# A minibinder for the protein-export chaperone SecB

The target is the protein-export chaperone SecB from the Bacillus cereus group.

Target sequence: MNRESYEFFIEAVDFKKVEVVSLESRQNENFQPEGKMLDVYLDHKIKDEVVMDGVEMEVKVEFNAFAHKCQDELPNSPGKISDEDKLFEVKFVLKLLYYLNLEDNKKLLIEISNDQEIIDTFVNKNVPINVWPYAREIISNITMKMGFPPLMIPPYKSPVYYGE

Starting binder sequence: MEEPLEIEGGTVERAELIEDDDGDPAWLVEARIDGRDYRFLISAEDSASGFGVFVRYDLDSPDAAEELEEQLWVAMQIRDLLDAR

Co-folded model of the target and the binder:
């Protein structure tokens, strides 16, 4: 990937909106804690392929947050935690809409936006920055409404551009 | 890992690359930060699955939200360090 092409792509990208595609939450009313300490799993990942439609780009990000019984050893994966052992789970999908906003170089920009390496880099580096505040609000709000201390995910850190 | 990694306020004592449920790489991490021991499972940056982490949550702590946020901050800093290698 050419750095100049990526910077050109980034300058053209305009973040327009976020939509909640799905949101599911559940408390386990029959949860049997062995104490007051729990472990929490937090995850985000890209859901489905990025959709390119002319100058529009749609990206879906799936978030999962659940609290589960404390274990002596952390599990190797979230899939090893049964639903009966989860106190609560919040799962949602956010869809981000971006516009590519460079009319003077539309032909070149379209060629760049079809470069999978550019799209993958944008999805891995930029999309989390844009979506994170929405996920933070959703997770904290829902866990608070469930009657728990709010689950506050930290701000997404961008180490490349800010050395504070 | 041949030697502990030095980080702000402490060390990453152990980092083992494993495979999560989806077959994606993840770090199983043990660290000591400001006199506290931490244990995380953190998705590796070259994973297609993004970022995942296990942290500890105390329902009875009056500061539970702040304490959880601090643990997540520590986990994210460690991921950034490991991904930079």
């Amino acid at each position: 990937m050419n750095r100049e092409s990526y910077e050109f792509f980034i300058e053209a990208v305009d973040f327009k909106k976020v939509e909640v595609v799905s949101l599911e939450s559940r408390q386990n009313e029959n949860f049997q804690p062995e104490g007051k300490m729990l472990d929490v799993y937090l995850d985000h990942k890209i859901k489905d392929e990025v959709v390119m439609d002319g100058v529009e780009m749609e990206v879906k990000v799936e978030f999962n947050a659940f609290a589960h019984k404390c274990q002596d050893e952390l599990p190797n994966s979230p899939g090893k935690i049964s639903d009966e052992d989860k106190l609560f789970e919040v799962k949602f999908v956010l869809k981000l809409l971006y516009y590519l906003n460079l009319e003077d170089n539309k032909k070149l920009l379209i060629e760049i936006s079809n470069d999978q390496e550019i799209i993958d880099t944008f999805v891995n580096k930029n999309v989390p920055i844009n979506v994170w505040p929405y996920a933070r609000e959703i997770i904290s709000n829902i866990t608070m409404k469930m009657g728990f201390p709010p689950l506050m995910i930290p701000p997404y850190k961008s180490p490349v551009y800010y050395g504070e | 890992m041949e030697e502990p990694l030095e980080i702000e306020g402490g060390t990453v004592e152990r980092a083992e690359l494993i495979e999560d449920d989806d077959g994606d790489p993840a770090w199983l991490v043990e660290a000591r930060i400001d006199g506290r021991d931490y244990r995380f499972l953190i998705s590796a940056e070259d994973s297609a699955s993004g970022f995942g982490v296990f942290v500890r949550y105390d329902l009875d702590s009056p500061d539970a939200a702040e304490e959880l946020e601090e643990q997540l901050w520590v986990a994210m800093q460690i991921r950034d360090l490991l991904d930079a290698r």

All structures and changes in binding described here are computed predictions, not experimental observations.

## The binder's edge strand and its surroundings

The first design carries L59M and ranks level with the starting binder, which remains the reference, the best design so far. The binder's Leu59, in a loop just past its edge strand, rests against target Leu38 and forms a main-chain hydrogen bond with target Lys36. Methionine keeps the Leu38 contact and reaches target Phe148 but loses that bond, apparently an even trade.

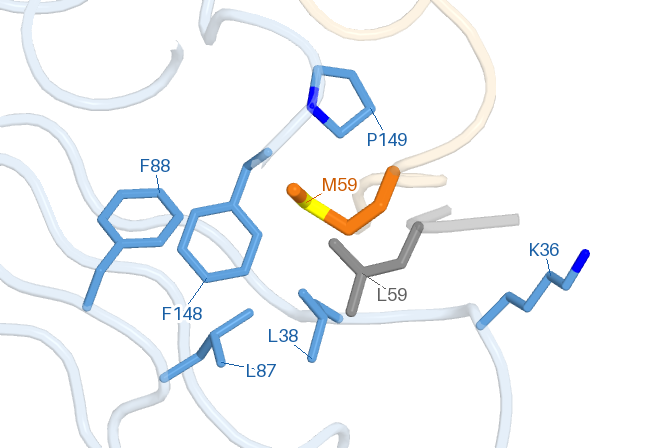
L59M near target Lys36, Leu38 and Phe148, with the old side chain in gray, the new one in orange and target residues in blue. Here and below, any dashes link polar atoms that lie close in one sampled model; the description keeps to bonds found in a majority of the models.

Together, G52P and L68F leave predicted binding about the same, and neither is kept. In the edge strand, proline meets target Tyr41 and Asp43, which glycine only grazes. In the binder's helix, phenylalanine keeps leucine's contact with target Leu151 and adds target Val40 and Met152. The pairing hides what each change does alone.

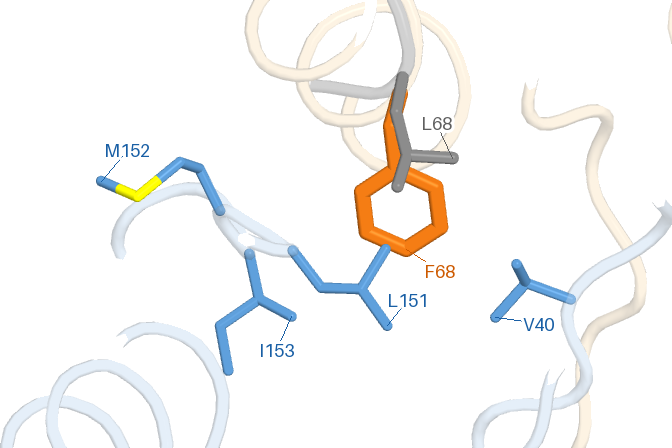
L68F beside target Val40, Leu151, Met152 and Ile153.

F54I also ranks alongside the reference and is set aside. The binder's Phe54 projects from the edge strand toward target Tyr41, His68 and the loop from Leu74 to Pro78. The smaller isoleucine retains only Tyr41 and Pro75 of these and picks up target Asp39, so an aromatic ring does not seem essential here.

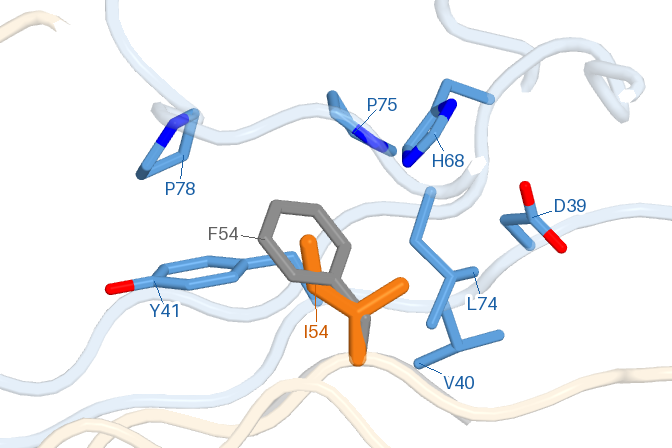
F54I among target Asp39, Tyr41, His68, Pro75 and Pro78.

The design with D20L and F54W is predicted to bind better and becomes the reference. Tryptophan preserves most of phenylalanine's contacts and adds a hydrogen bond to target His68, which its indole NH makes possible. Position 20, on another binder strand, only skims target Asn76 and Ser77 as either aspartate or leucine. The new bond is a plausible source of the gain, but neither change is tried alone.

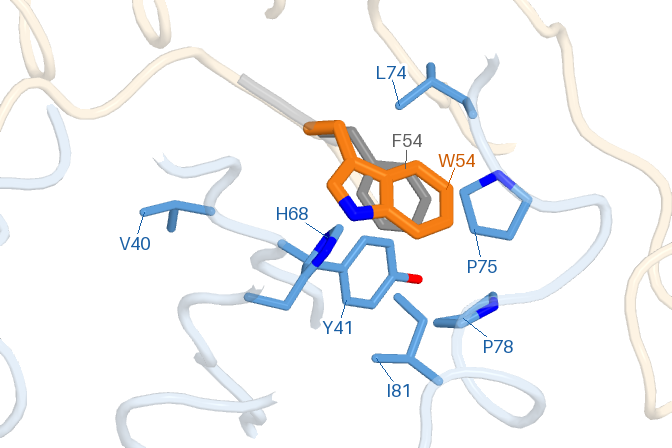
F54W with target Tyr41, His68, Pro75 and Pro78.

Combining G52R with A64D makes no clear difference to the ranking, so the reference stands. Arginine gives the edge strand a hydrogen bond to target Tyr41 and a contact with target Asp43. In the helix, aspartate touches target Pro149 as alanine does. Meanwhile the binder's Tyr57 loses touch with target Phe88 and Pro149, and gains and losses may cancel.

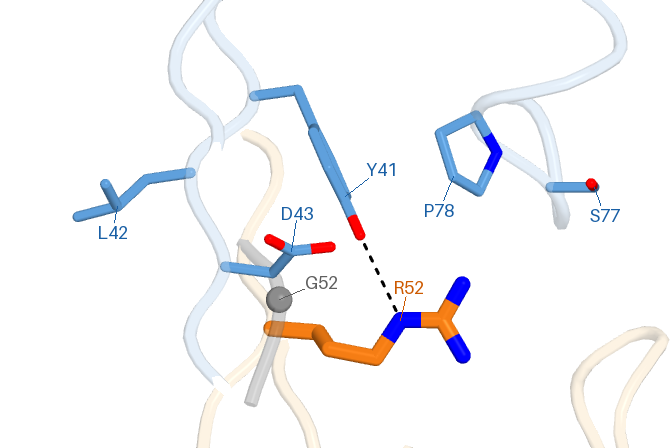
G52R near target Tyr41, Leu42 and Asp43.

## The binder's helix, loops and the target's nonpolar patch

L68F, now on its own, is predicted to boost binding and is carried forward. The binder's Leu68 lies against target Val40 and Leu151, and the larger ring extends to Met152, probably covering this nonpolar patch more fully. The earlier pairing with G52P shows no such benefit, either because proline offsets it or because the rest of that binder differs.

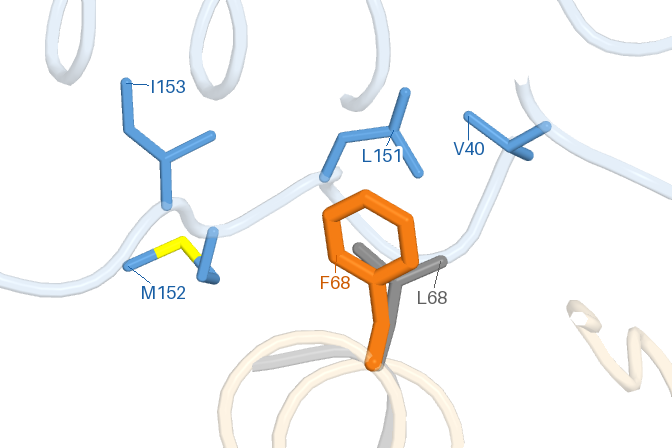
L68F against target Val40, Leu151, Met152 and Ile153.

With D46S the design ranks lower, and aspartate stays. Neither residue at this binder loop position makes lasting contact with the target. A salt bridge between binder Asp60 and target Lys36 disappears elsewhere, but the local contacts do not explain the decline.

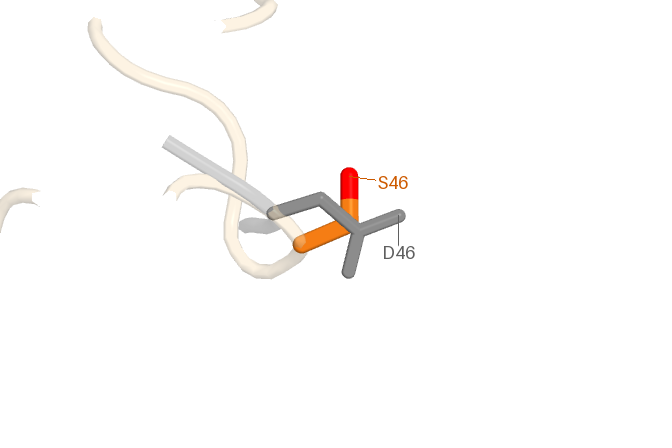
D46S, with no target residue close enough to be drawn.

Y57L ranks higher and gives the new reference. The binder's Tyr57, in the edge strand, touches target Leu38, Val40, Phe88, Pro149 and Leu151 and hydrogen-bonds to the Pro149 backbone. Leucine keeps only the main-chain pairing with Leu38 and the contact with Val40. Farther away, binder Leu20 and Asp21 shift from target Asn76 toward Pro75. A smaller side chain may let the binder seat more comfortably, although the lost contacts alone would suggest the opposite result.

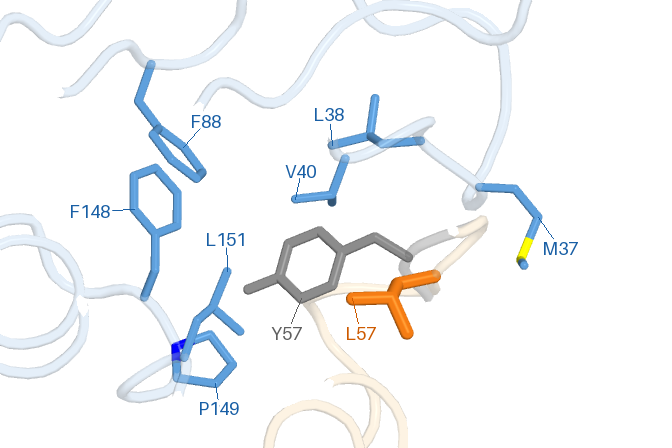
Y57L among target Leu38, Val40, Phe88, Pro149 and Leu151.

Predicted binding is essentially unchanged by P25L and R79K, and both are dropped. Binder position 25, in a strand, has no persistent target contact with either residue. In the helix, Arg79 only brushes target Tyr156, and lysine keeps the charge without engaging the target. Both sites appear peripheral.

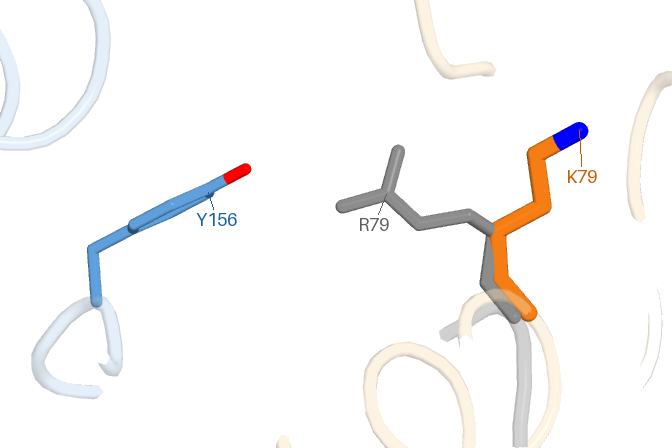
R79K near target Tyr156.

## Main-chain pairing with target Leu42 and His44

The design carrying L41Y and V53P ranks far worse and is discarded. The binder's Val53 pairs with target Leu42 through a main-chain hydrogen bond, which vanishes with proline, a residue that has no amide hydrogen and suits strands poorly. On another binder strand, Leu41 touches target Pro75, whereas tyrosine meets target Leu74. Broken strand pairing is the likelier cause, though the two changes are not separated.

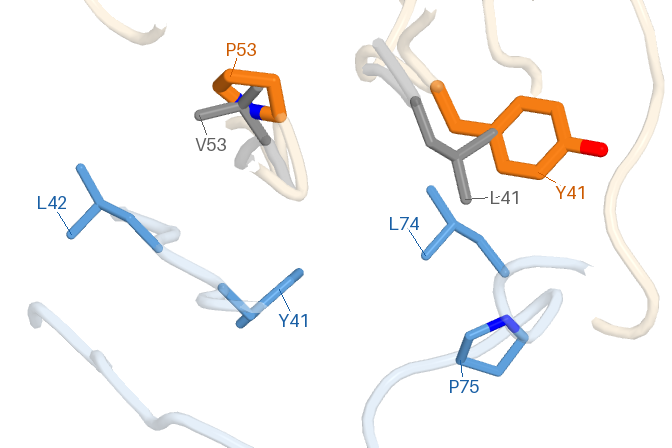
V53P and L41Y with target Tyr41, Leu42, Leu74 and Pro75.

V53I is predicted to bind better and joins the reference. Isoleucine preserves the bond to target Leu42 and, like valine, is a β-branched residue that favors strands. It gains no contact of its own, but nearby binder Phe51 now reaches target Tyr156, so the benefit may come from a subtle adjustment of the strand.

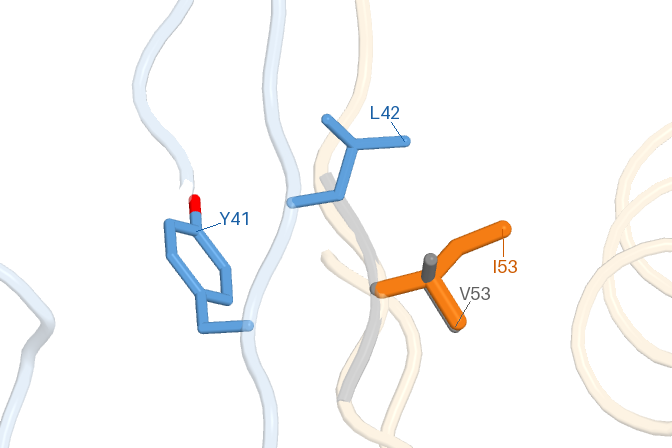
V53I beside target Tyr41 and Leu42.

F51H ranks about equal to the reference and is not adopted. At this end of the binder's edge strand, phenylalanine both pairs with the backbone of target His44 and lies against that residue. Histidine does the same. It gives up target Tyr156, and binder Ser49 trades target Ile46 for Pro78, with little apparent cost.

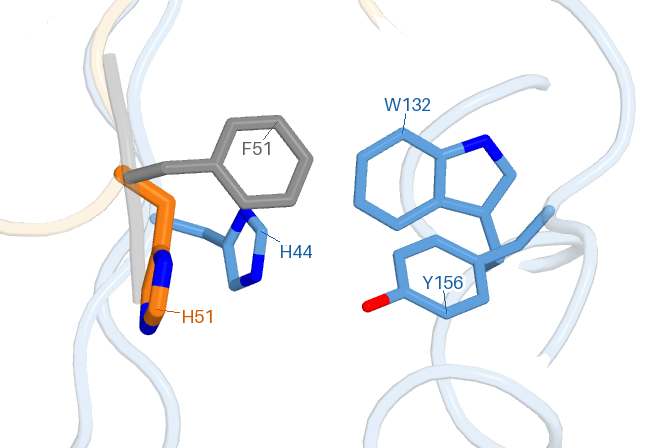
F51H near target His44, Trp132 and Tyr156.

## Around target Pro149 and the ends of the edge strand

A64D, made alone, is predicted to diminish binding sharply, so alanine is retained. The binder's Ala64 sits against target Pro149, whereas aspartate now holds no stable contact, and binder Leu59 also loses target Leu151. A charge may be hard to accommodate beside this nonpolar surface. The penalty seems to depend on context, since the same change is tolerated alongside G52R in an earlier binder, where it still touches Pro149.

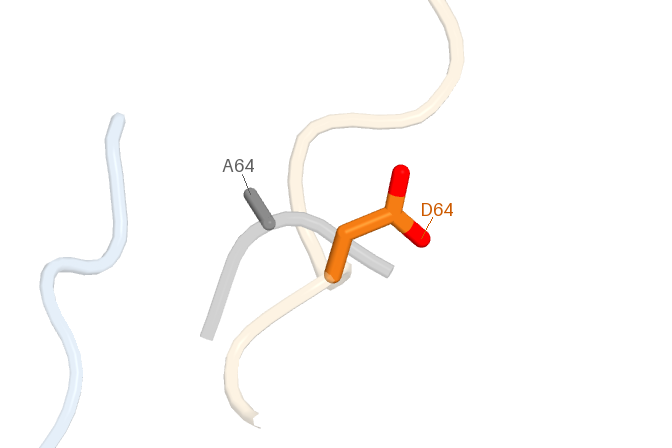
A64D with the old binder laid onto the new pose, and no target residue close enough to be drawn.

L59F ranks far lower, leaving the reference in place. The binder's Leu59 now touches target Leu38 and Leu151. Phenylalanine leaves Leu151 and reaches target Val40, Ala67, Leu87, Phe88, Phe148 and Pro149, while binder Leu20 and Asp21 lose their hold on target Pro75. The rigid ring may lodge in this pocket at the expense of the fit elsewhere, a cost the flexible methionine seems to avoid.

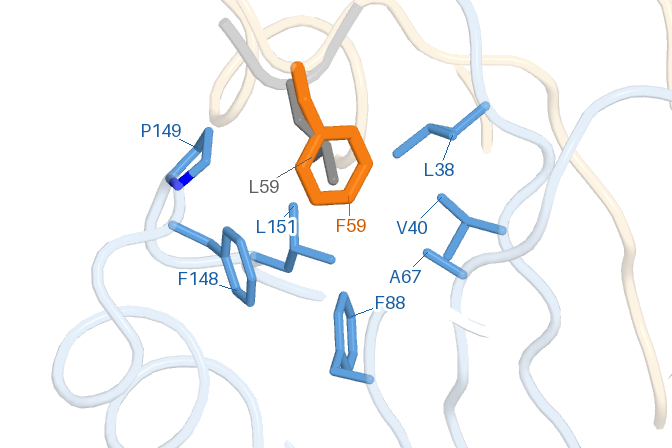
L59F among target Leu38, Val40, Ala67, Phe88, Phe148 and Pro149.

The F51L design is predicted to bind worse and is not kept. Leucine still touches target His44 but loses the main-chain bond to it, along with the contact with target Tyr156. Because histidine also forgoes Tyr156 without penalty, the missing bond is the better explanation. A flat ring may help hold this end of the binder's strand in position.

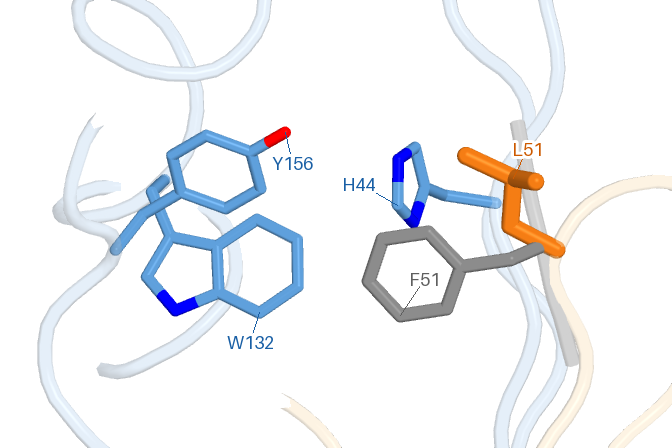
F51L near target His44, Trp132 and Tyr156.

A65R ranks much worse, and the reference is unchanged. In the binder's helix, Ala65 lies just at the edge of contact with target Pro149, Pro150 and Leu151, and arginine comes up against Pro150. A long, charged side chain may crowd this nonpolar loop, but the contacts do not account for so large a drop.

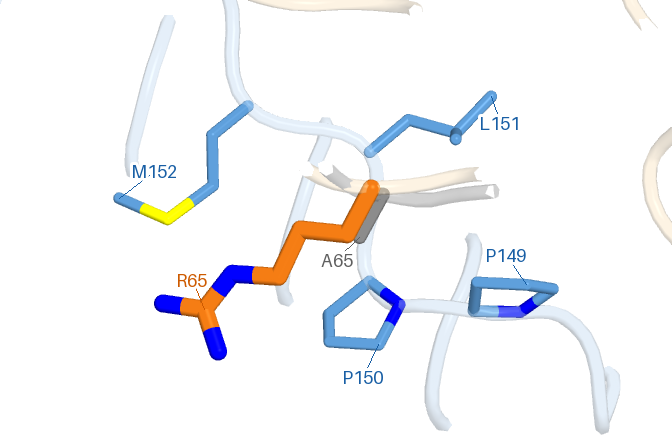
A65R beside target Pro149, Pro150, Leu151 and Met152.

## The assembled interface

The best design carries D20L, V53I, F54W, Y57L and L68F. It ranks far better than the starting binder, and its interface is predicted with confidence.

Final binder sequence: MEEPLEIEGGTVERAELIELDDGDPAWLVEARIDGRDYRFLISAEDSASGFGIWVRLDLDSPDAAEEFEEQLWVAMQIRDLLDAR

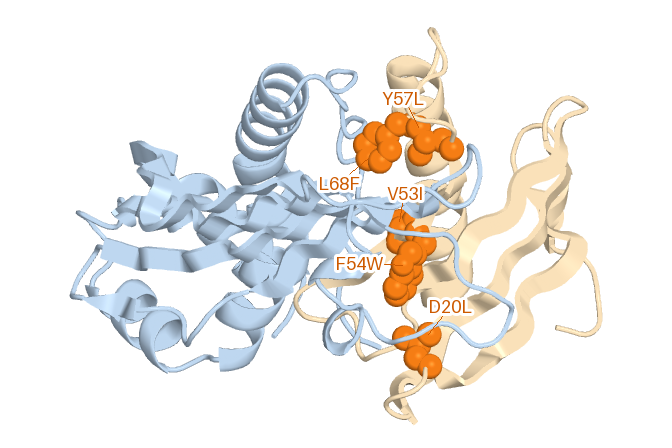
The whole final complex, with the target in pale blue, the binder in pale orange and side chains that differ from the start as orange spheres.

The predictions favor a binder whose edge strand pairs through positions 51, 53, 55 and 57 with target His44, Leu42, Val40 and Leu38. Along it they prefer a ring at 51, isoleucine at 53 and leucine over tyrosine at 57. Tryptophan at 54, introduced together with Leu20, hydrogen-bonds to target His68, while binder residues 20 to 22 hold the target loop around Pro75 and Ser77.

On the helix, the predictions favor phenylalanine at 68 against target Val40, Leu151 and Met152, with binder Leu72, Trp73 and Met76 gathered around target Pro154. Small alanines suit positions 64 and 65 beside the target's prolines, and leucine suits 59. The computed results argue against charged replacements for those alanines, phenylalanine at 59, serine in place of binder Asp46, and changes that break the strand pairing, even when they bring new contacts.